Researcher: The target is the FAD assembly factor SdhE from a Gammaproteobacteria bacterium: MQISKIKWRCRKGLRELDILLTYFVETEYDNLSYKEKDLFLELIDFDSQELFNILLGKEICDQKFLNLIKVIKKVYKLKLNE

The starting antibody Fv is: VH: DVQLQESGPSLVKPSQTLSLTCSVTGDSIIEEINSWIRKFPGNRLEYMGYVHDFGFTGYNPSLKSRISITRDTSKNQYYLDLNSVTTEDTATYYCANFVEGYWGQGTLVTVSA VL: DIVLTQSPATLSVTPGNSVSLSCRASQSVKKFHHWYQQKSHESPRLLIKYANKTESGIPSRFSGSGSGTDFTLSINSVETEDFGMYFCQQSNFNVDTFGGGTKLEIK

In silico complex, binder last:
């Protein structure tokens, strides 16, 4: 799937969520394995509020997503420390 | 172990800004969600809002025009600013960490002329 | 806005008896529901998170149940140290809310 289509899907309608997901796609998506890319595409199809709660640490998701969630959060934390 | 401690003025005049600091100490730095909660006379609790490690915030709609919650990761602190206070803002203010359920001891702030 | 309604407002109990405290949400909060105890001049103490997960160090006589809109805190064989205020909290949405509280007092 092309990056432009993935970025369009990352527009979940919550400003902070959209920023976080778009940054990840622009910087790290291409570095993901095929399995991780499939998981990411599944993850961004979650309900917007549910996904935002997961990324904020208010909600725990299926174990198959745990490592991907950690990477998404780490990538954004590194951006904040630039 | 994580410890939270509120600091700031105990008396504020109406129309001023109430500014409080939460200092976080212990093994971990600022948790992902860092909250402010207040308890009014009469034992009612109100969630005021949070700031996340990413700088994202969420505010109680009843306060959204008056409240600002910010953080300084280098100092392991986060802050509450509540503008244009009235006597109805008299309460005990707590900082709290959602994930581990830690609360500061609370600081009573009285808004009085 | 999510409203949490706690009942009863006051519950009088003789030590040794068991009680249940109710919290109802105005719309589903799934399992993102928590219980706190607060004694006079103390900070709130987290008892139960995610509806039924008892926090470390909390006596086993405390338990939580429910999901969606109806939640219950149960205290088996109330002890004198259990008297005080009990609050419920929801965290299913961006901004949390608290219930109005239940006062547990000696009969």
């Amino acid at each position: 799937m092309q990056i432009s289509k993935i970025k369009w899907r990352c527009r979940k309608g919550l400003r902070e969520l959209d920023i976080l997901l778009t940054y990840f796609v622009e910087t790290e998506y291409d570095n993901l394995s095929y399995k991780e890319k499939d998981l990411f595409l599944e993850l961004i199809d979650f309900d917007s509020q549910e996904l935002f709660n997961i990324l904020l640490g208010k909600e725990i998701c299926d174990q198959k997503f745990l490592n991907l969630i950690k990477v998404i959060k780490k990538v954004y934390k590194l951006k904040l420390n630039e | 172990d994580v410890q939270l401690q509120e600091s700031g003025p105990s008396l504020v005049k109406p129309s001023q800004t109430l500014s409080l600091t939460c200092s976080v100490t212990g093994d971990s730095i600022i948790e992902e969600i860092n909250s402010w909660i207040r308890k009014f006379p009469g034992n009612r609790l109100e969630y005021m809002g949070y700031v996340h490690d990413f700088g994202f915030t969420g505010y109680n709609p009843s306060l959204k025009s008056r409240i600002s919650i910010t953080r300084d990761t280098s100092k392991n602190q986060y802050y509450l600013d509540l503008n244009s206070v009235t006597t109805e803002d008299t309460a005990t203010y707590y900082c709290a960490n959602f994930v581990e359920g830690y609360w500061g001891q609370g600081t009573l702030v009285t808004v009085s002329a | 806005d999510i409203v949490l309604t706690q009942s009863p407002a006051t519950l009088s109990v003789t030590p040794g008896n068991s009680v249940s405290l109710s919290c109802r949400a105005s719309q589903s909060v799934k399992k993102f529901h928590h219980w706190y105890q607060q004694k006079s001049h103390e900070s709130p103490r987290l008892l139960i998170k995610y509806a039924n997960k008892t926090e470390s160090g909390i006596p086993s006589r405390f338990s939580g149940s429910g999901s969606g809109t109806d939640f219950t805190l149960s205290i088996n064989s109330v002890e004198t140290e259990d008297f005080g205020m009990y609050f419920c909290q929801q965290s299913n949405f961006n901004v949390d809310t608290f219930g109005g509280g239940t006062k547990l007092e000696i009969k």

Where does it sit?

Modeller: On a helical surface that includes the target's Leu20, Phe52, Leu56, Lys73, Tyr76 and Lys77, and on the loop from Gly57 to Ile60. HC and LC mark the binder's heavy and light chains, each numbered sequentially; residues without a chain label are the target's. All structures and effects here are computed, not measured. Each variant is built on and compared with the incumbent, the best design so far.

Researcher: Does the binder bind better with HC H52Y/LC N94T?

Modeller: No, it is predicted to bind far worse. HC His52 lies against Leu56 and hydrogen-bonds to its backbone, while LC Asn94 makes a backbone hydrogen bond with Lys58. The variant has no reliable pose. Tyrosine may be too bulky, but either mutation could be responsible.

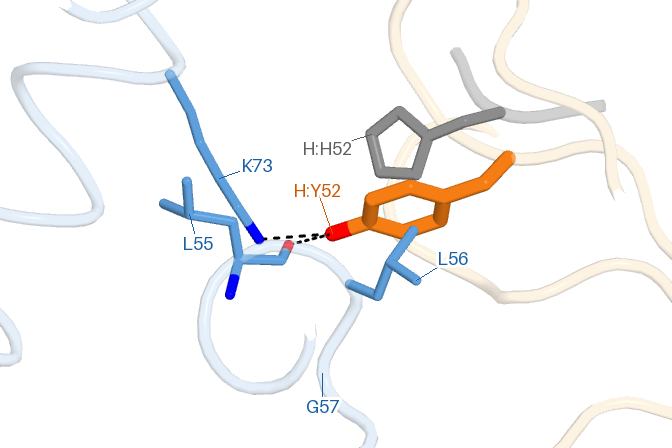
HC H52Y near Leu56 and Gly57, with the old side chain gray, the new one orange and target residues blue. These views use one predicted model apiece and draw its polar contacts as dashes; only those that persist from model to model count as bonds in the text.

Researcher: Does HC F54E/F56D hurt or help?

Modeller: It hurts badly in the prediction, leaving no dependable pose. In CDR-H2, HC Phe54 rests on Leu20, Lys73, Tyr76, Lys77 and Leu80, and HC Phe56 on Glu16, Leu20, Phe52 and Tyr76. Two carboxylates probably cannot replace rings on this largely nonpolar patch.

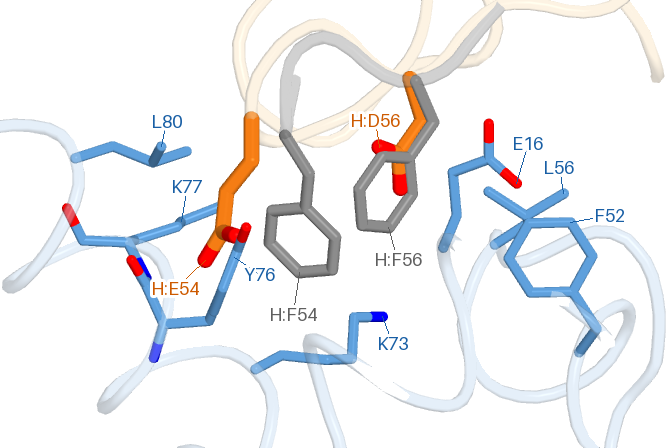
HC F54E/F56D laid onto the earlier design's pose, near Phe52, Lys73 and Tyr76.

Researcher: Is HC F54Y/LC N94S predicted to strengthen or weaken binding?

Modeller: To weaken it greatly, with no clear placement. Tyrosine adds a hydroxyl near the target's leucines, and serine shortens the residue that bonds to Lys58. Their effects cannot be separated.

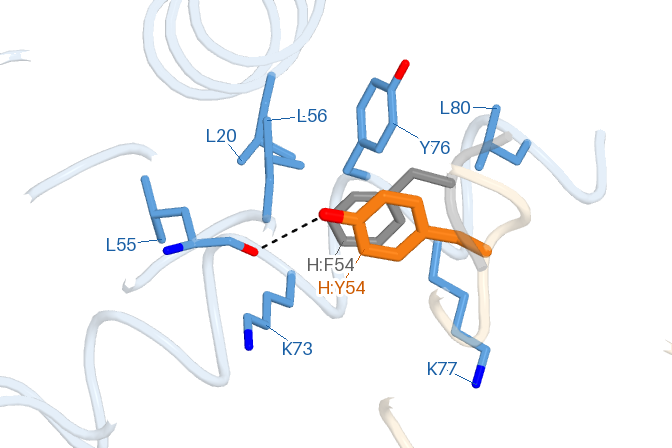
HC F54Y beside Leu20, Tyr76 and Leu80.

Researcher: Tell me if HC F56K compromises binding.

Modeller: Yes, predicted binding suffers severely, and the pose becomes uncertain. Lysine could in principle pair with Glu16, but this lone mutation suggests that covering Leu20, Phe52 and Tyr76 matters more.

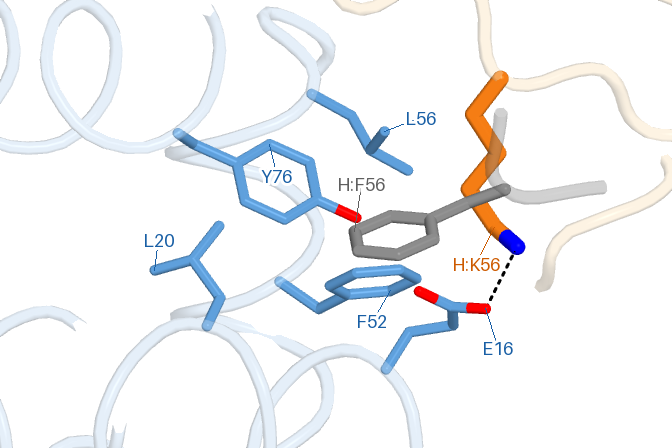
HC F56K beside Glu16, Leu20, Phe52 and Tyr76.

Researcher: Is binding better with LC Y50F/N94Y?

Modeller: No, the prediction is worse. LC Tyr50, which only grazes Lys58, loses its hydroxyl, and LC Asn94 becomes a large ring. With no trustworthy pose, the cause stays open.

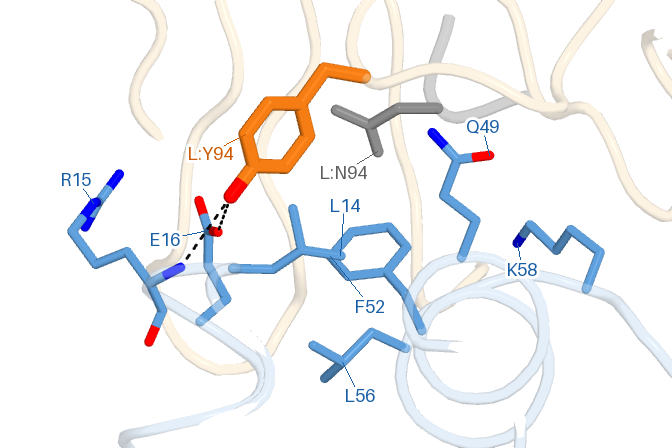
LC N94Y near Gln49, Phe52 and Lys58.

Researcher: Does LC N94D hurt or help?

Modeller: It hurts predicted binding, and no pose is convincing. Aspartate is about asparagine's size, and the original bond to Lys58 involves backbone, so the contacts do not explain the drop.

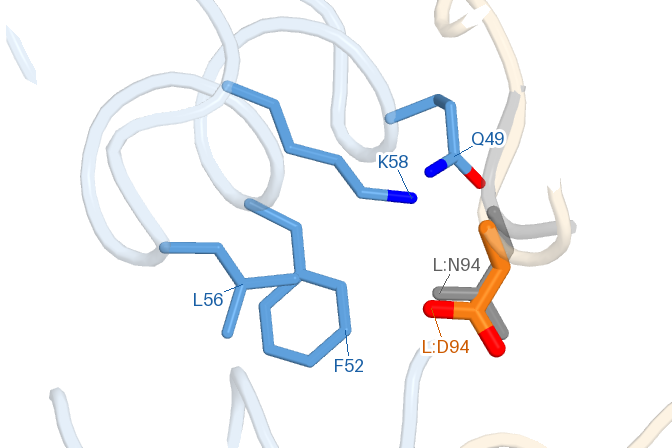
LC N94D near Phe52, Leu56 and Lys58.

Researcher: Should HC F54M/LC F32K strengthen or weaken binding?

Modeller: It is predicted to strengthen it, and becomes the incumbent. HC Met54 keeps the ring's contacts except Leu80. LC Lys32 lies against Glu59 as phenylalanine does, but adds a salt bridge. That charge pairing is a plausible source of the gain, though neither mutation is isolated.

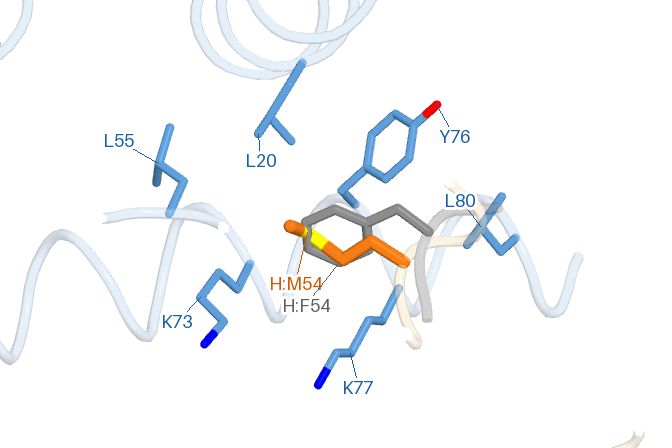
HC F54M among Leu20, Lys73, Tyr76 and Lys77.

Researcher: Does HC I33S/LC F93S compromise binding?

Modeller: Yes, computed binding falls. HC Ile33 nestles against Leu56 and Lys58, which serine hardly reaches. LC Ser93 loses the backbone hydrogen bond to Lys58, and LC Asn92 its bond to Asn53. New contacts elsewhere, including a salt bridge from LC Lys32 to Glu50, apparently fail to compensate.

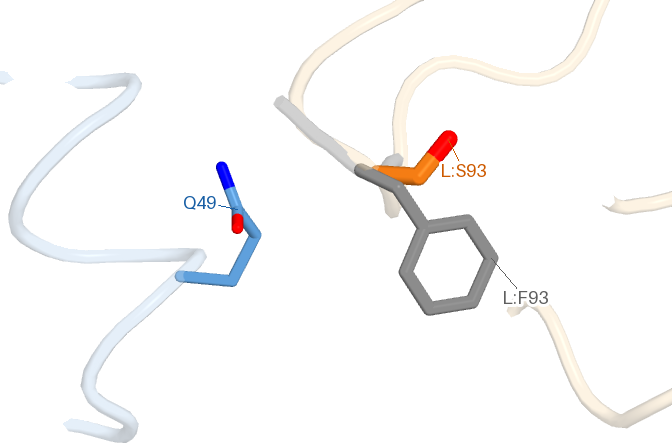
LC F93S near Gln49.

Researcher: Does it bind better with LC K30R?

Modeller: No, the prediction is about the same, so the incumbent stays. LC Lys30 just brushes Asp47, whereas arginine forms a salt bridge with Glu59. Since LC Lys32 already pairs with Glu59, a second partner may add little.

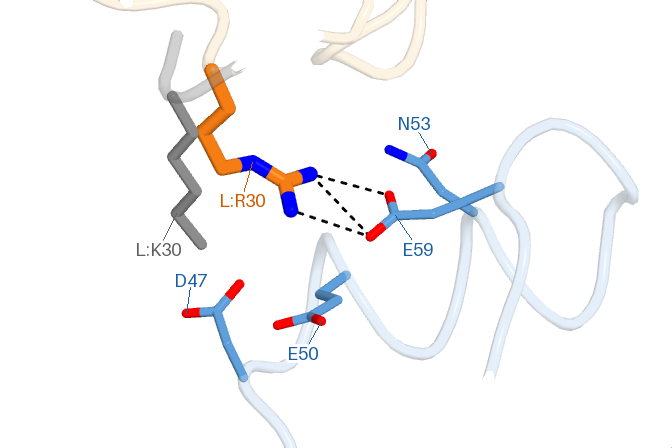
LC K30R near Asp47, Glu50 and Glu59.

Researcher: Does HC I33L/LC N94D help or hurt?

Modeller: Neither, in the prediction, and it is not kept. HC Leu33 still covers Leu56 and Lys58, and LC Asp94 retains the backbone bond, although HC Phe98 loses contact with Lys58. LC N94D fares worse alone on the starting design, so its effect seems to depend on context.

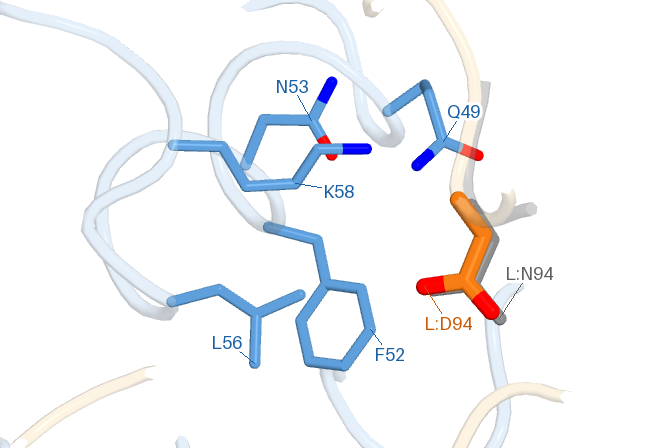
LC N94D near Asn53, Leu56 and Lys58.

Researcher: Is HC F56S expected to strengthen or weaken binding?

Modeller: To weaken it sharply, with no settled pose. Serine is probably too small and polar to cover Leu20, Phe52 and Tyr76 as the ring does.

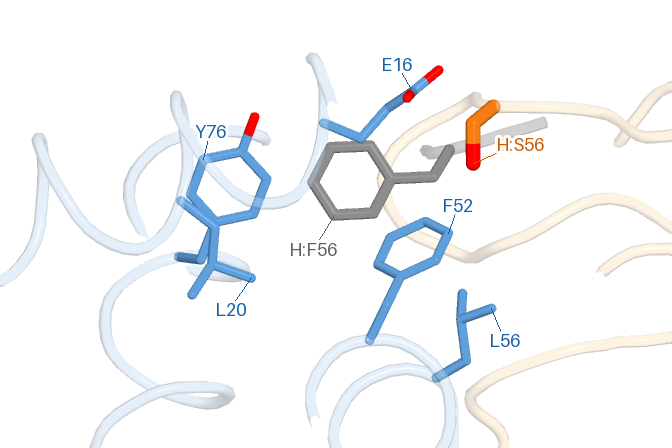
HC F56S facing Leu20, Phe52 and Tyr76.

Researcher: Tell me if HC F56H/LC Y50G compromises binding.

Modeller: Yes, heavily, according to the model, which finds no firm pose. Histidine puts a smaller, more polar ring on the nonpolar patch. Glycine removes LC Tyr50, which in this incumbent hydrogen-bonds to the Lys58 backbone. Both could contribute.

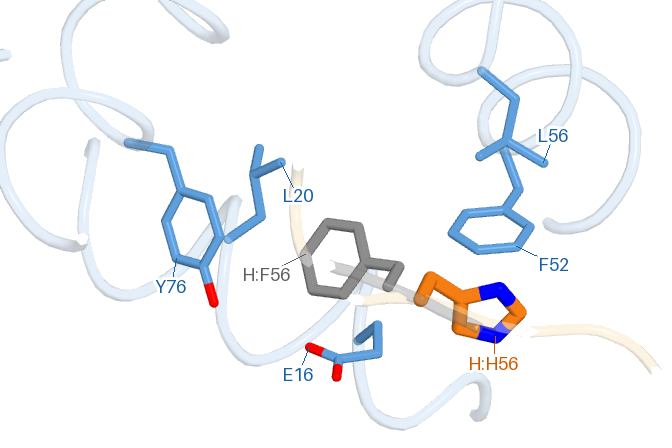
HC F56H facing Leu20, Phe52 and Tyr76.

Researcher: Is binding better with HC H52M?

Modeller: No, it is predicted to be much worse, and the placement is uncertain. Methionine cannot make histidine's side-chain hydrogen bond to the Leu56 backbone. It may also fit poorly there, so the lost bond need not be the cause.

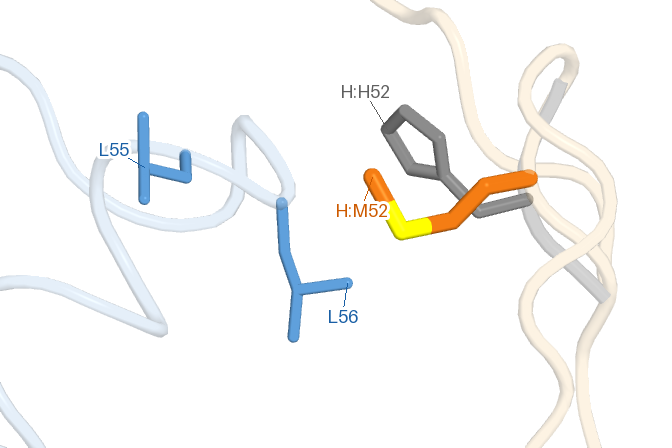
HC H52M beside Leu55 and Leu56.

Researcher: Does HC E32N/M54F hurt or help?

Modeller: It hurts predicted binding. HC Phe54 regains Leu80, but HC Asn32 gives up glutamate's salt bridge with Lys73 and makes no lasting contact. Either the lost charge or the return to phenylalanine could be the cost.

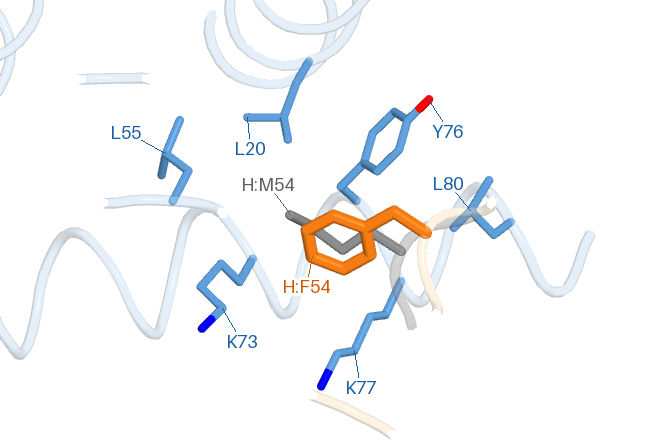
HC M54F beside Leu20, Lys73, Tyr76 and Leu80.

Researcher: Will HC F98L strengthen or weaken binding?

Modeller: It is predicted to strengthen it, giving a new incumbent. HC Phe98 in CDR-H3 leans on Lys58, while leucine has no persistent target contact. The contacts do not account for the gain; perhaps the smaller residue lets its neighbours settle.

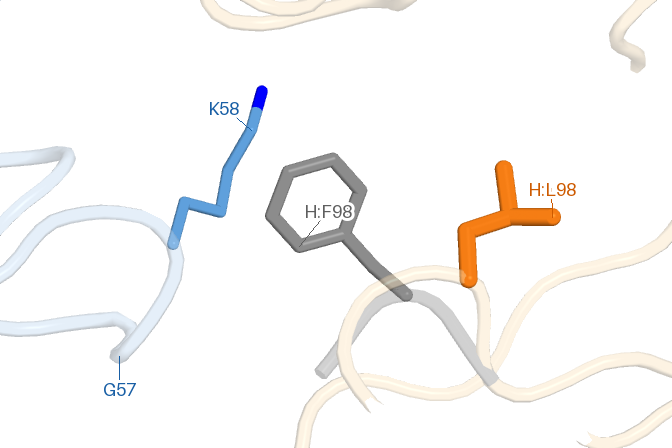
HC F98L near Gly57 and Lys58.

Researcher: Does HC H52S/LC F93G compromise binding?

Modeller: It doesn't; predicted binding improves, and this becomes the incumbent. HC Ser52 loses the hydrogen bond to Leu56 and scarcely touches it. The backbone bond at LC position 93 moves from Lys58 to Asn53, and LC Tyr50 loses its bond to Lys58. Meanwhile HC Asp53 gains a salt bridge with Lys73, HC Met54 reaches Leu55, and HC Val99 meets Lys58. Smaller residues may let the loops reseat, though the credit cannot be divided. The histidine's bond is evidently dispensable here.

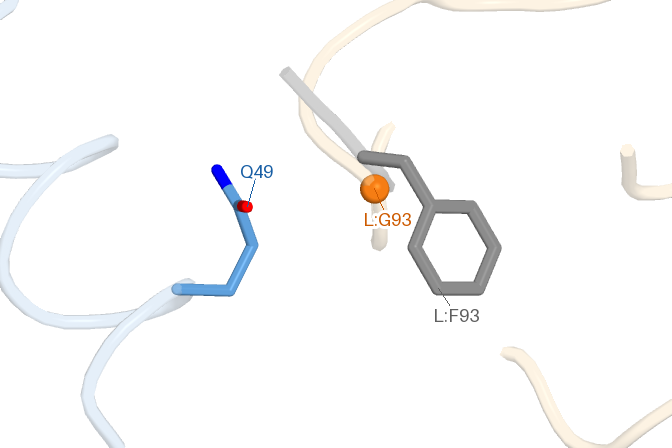
LC F93G near Gln49.

Researcher: Does it bind better with HC S52A/F56P?

Modeller: No, far worse in the prediction. HC Ala52 makes contact with Leu56, but HC Pro56 keeps only Phe52 and Leu56, giving up Glu16 and Tyr76. HC Asp53 loses its bridge to Lys73, and HC Met54 shifts from Leu55 to Leu56. Proline may distort the loop as well as cover less, although alanine could contribute.

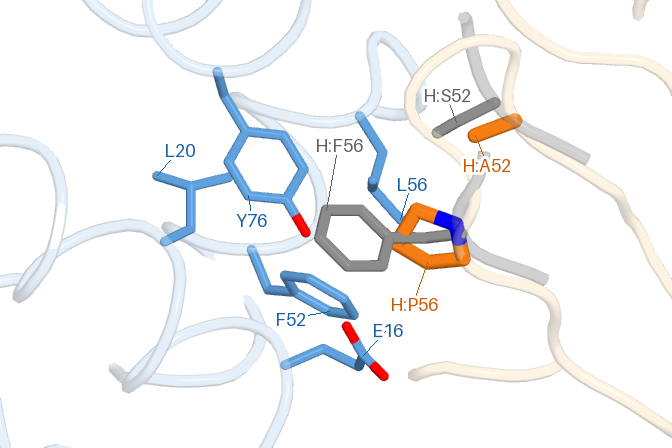
HC S52A/F56P near Phe52, Leu56 and Tyr76.

Researcher: Does HC M54E hurt or help?

Modeller: It hurts modelled binding greatly. Glutamate forms a salt bridge with Lys73 and still touches Tyr76 and Lys77, but loses Leu20 and Leu55, while HC Asp53 loses its own bridge to Lys73. Nonpolar contact seems to be sacrificed merely to swap one charge pair for another.

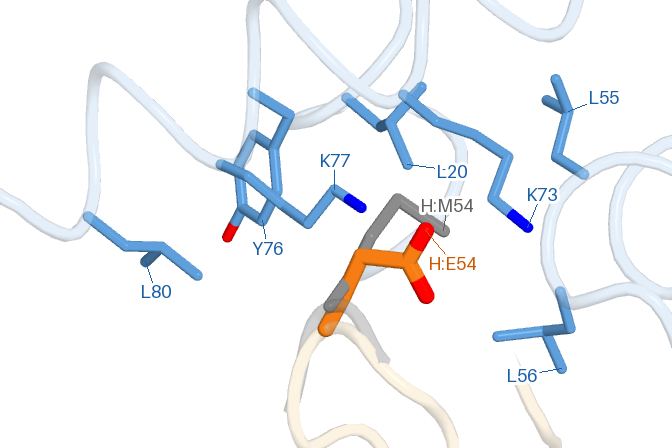
HC M54E among Leu20, Leu55, Lys73 and Lys77.

Researcher: Which design comes out best?

Modeller: The one carrying HC H52S/F54M/F98L and LC F32K/F93G, predicted to bind far better than the start, with a confidently modelled interface: VH: DVQLQESGPSLVKPSQTLSLTCSVTGDSIIEEINSWIRKFPGNRLEYMGYVSDMGFTGYNPSLKSRISITRDTSKNQYYLDLNSVTTEDTATYYCANLVEGYWGQGTLVTVSA VL: DIVLTQSPATLSVTPGNSVSLSCRASQSVKKKHHWYQQKSHESPRLLIKYANKTESGIPSRFSGSGSGTDFTLSINSVETEDFGMYFCQQSNGNVDTFGGGTKLEIK

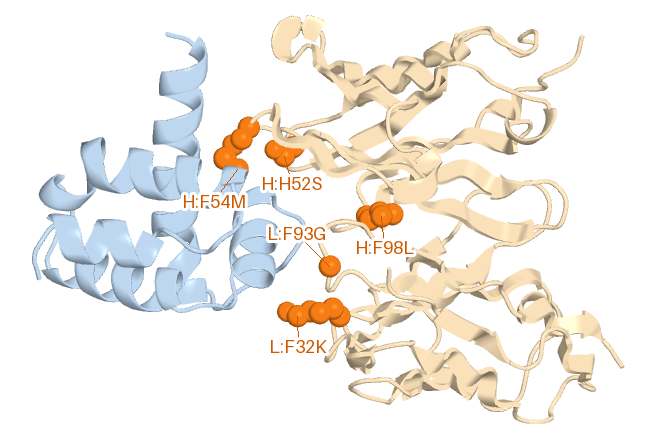
The final complex, with the target pale blue, the binder pale orange and side chains that differ from the start as orange spheres.

Researcher: What does this target want from a binder?

Modeller: The predictions favor a nonpolar centre in CDR-H2: phenylalanine at HC 56 over Phe52, Leu56 and Tyr76, and methionine at HC 54 against Leu20, Leu55 and Tyr76. Around it they favor complementary charges, with HC Asp53 pairing with Lys73 and Lys77, LC Lys32 with Glu50 and Glu59, and LC Asp96 with Lys58.

The target's loop is also held by HC Ile33, HC Tyr50 and HC Val99 against Lys58, and by LC Tyr50 hydrogen-bonding to Glu59 and Ile60. LC residues 92 to 94 supply backbone bonds to Asn53 and Lys58. Serine at HC 52 with glycine at LC 93 is favored as a pair, as is leucine over phenylalanine at HC 98.

The predictions argue against acid at HC 54, against losing the phenylalanine at HC 56, and against methionine and possibly tyrosine at HC 52. They give no reason to trade nonpolar contact for a salt bridge.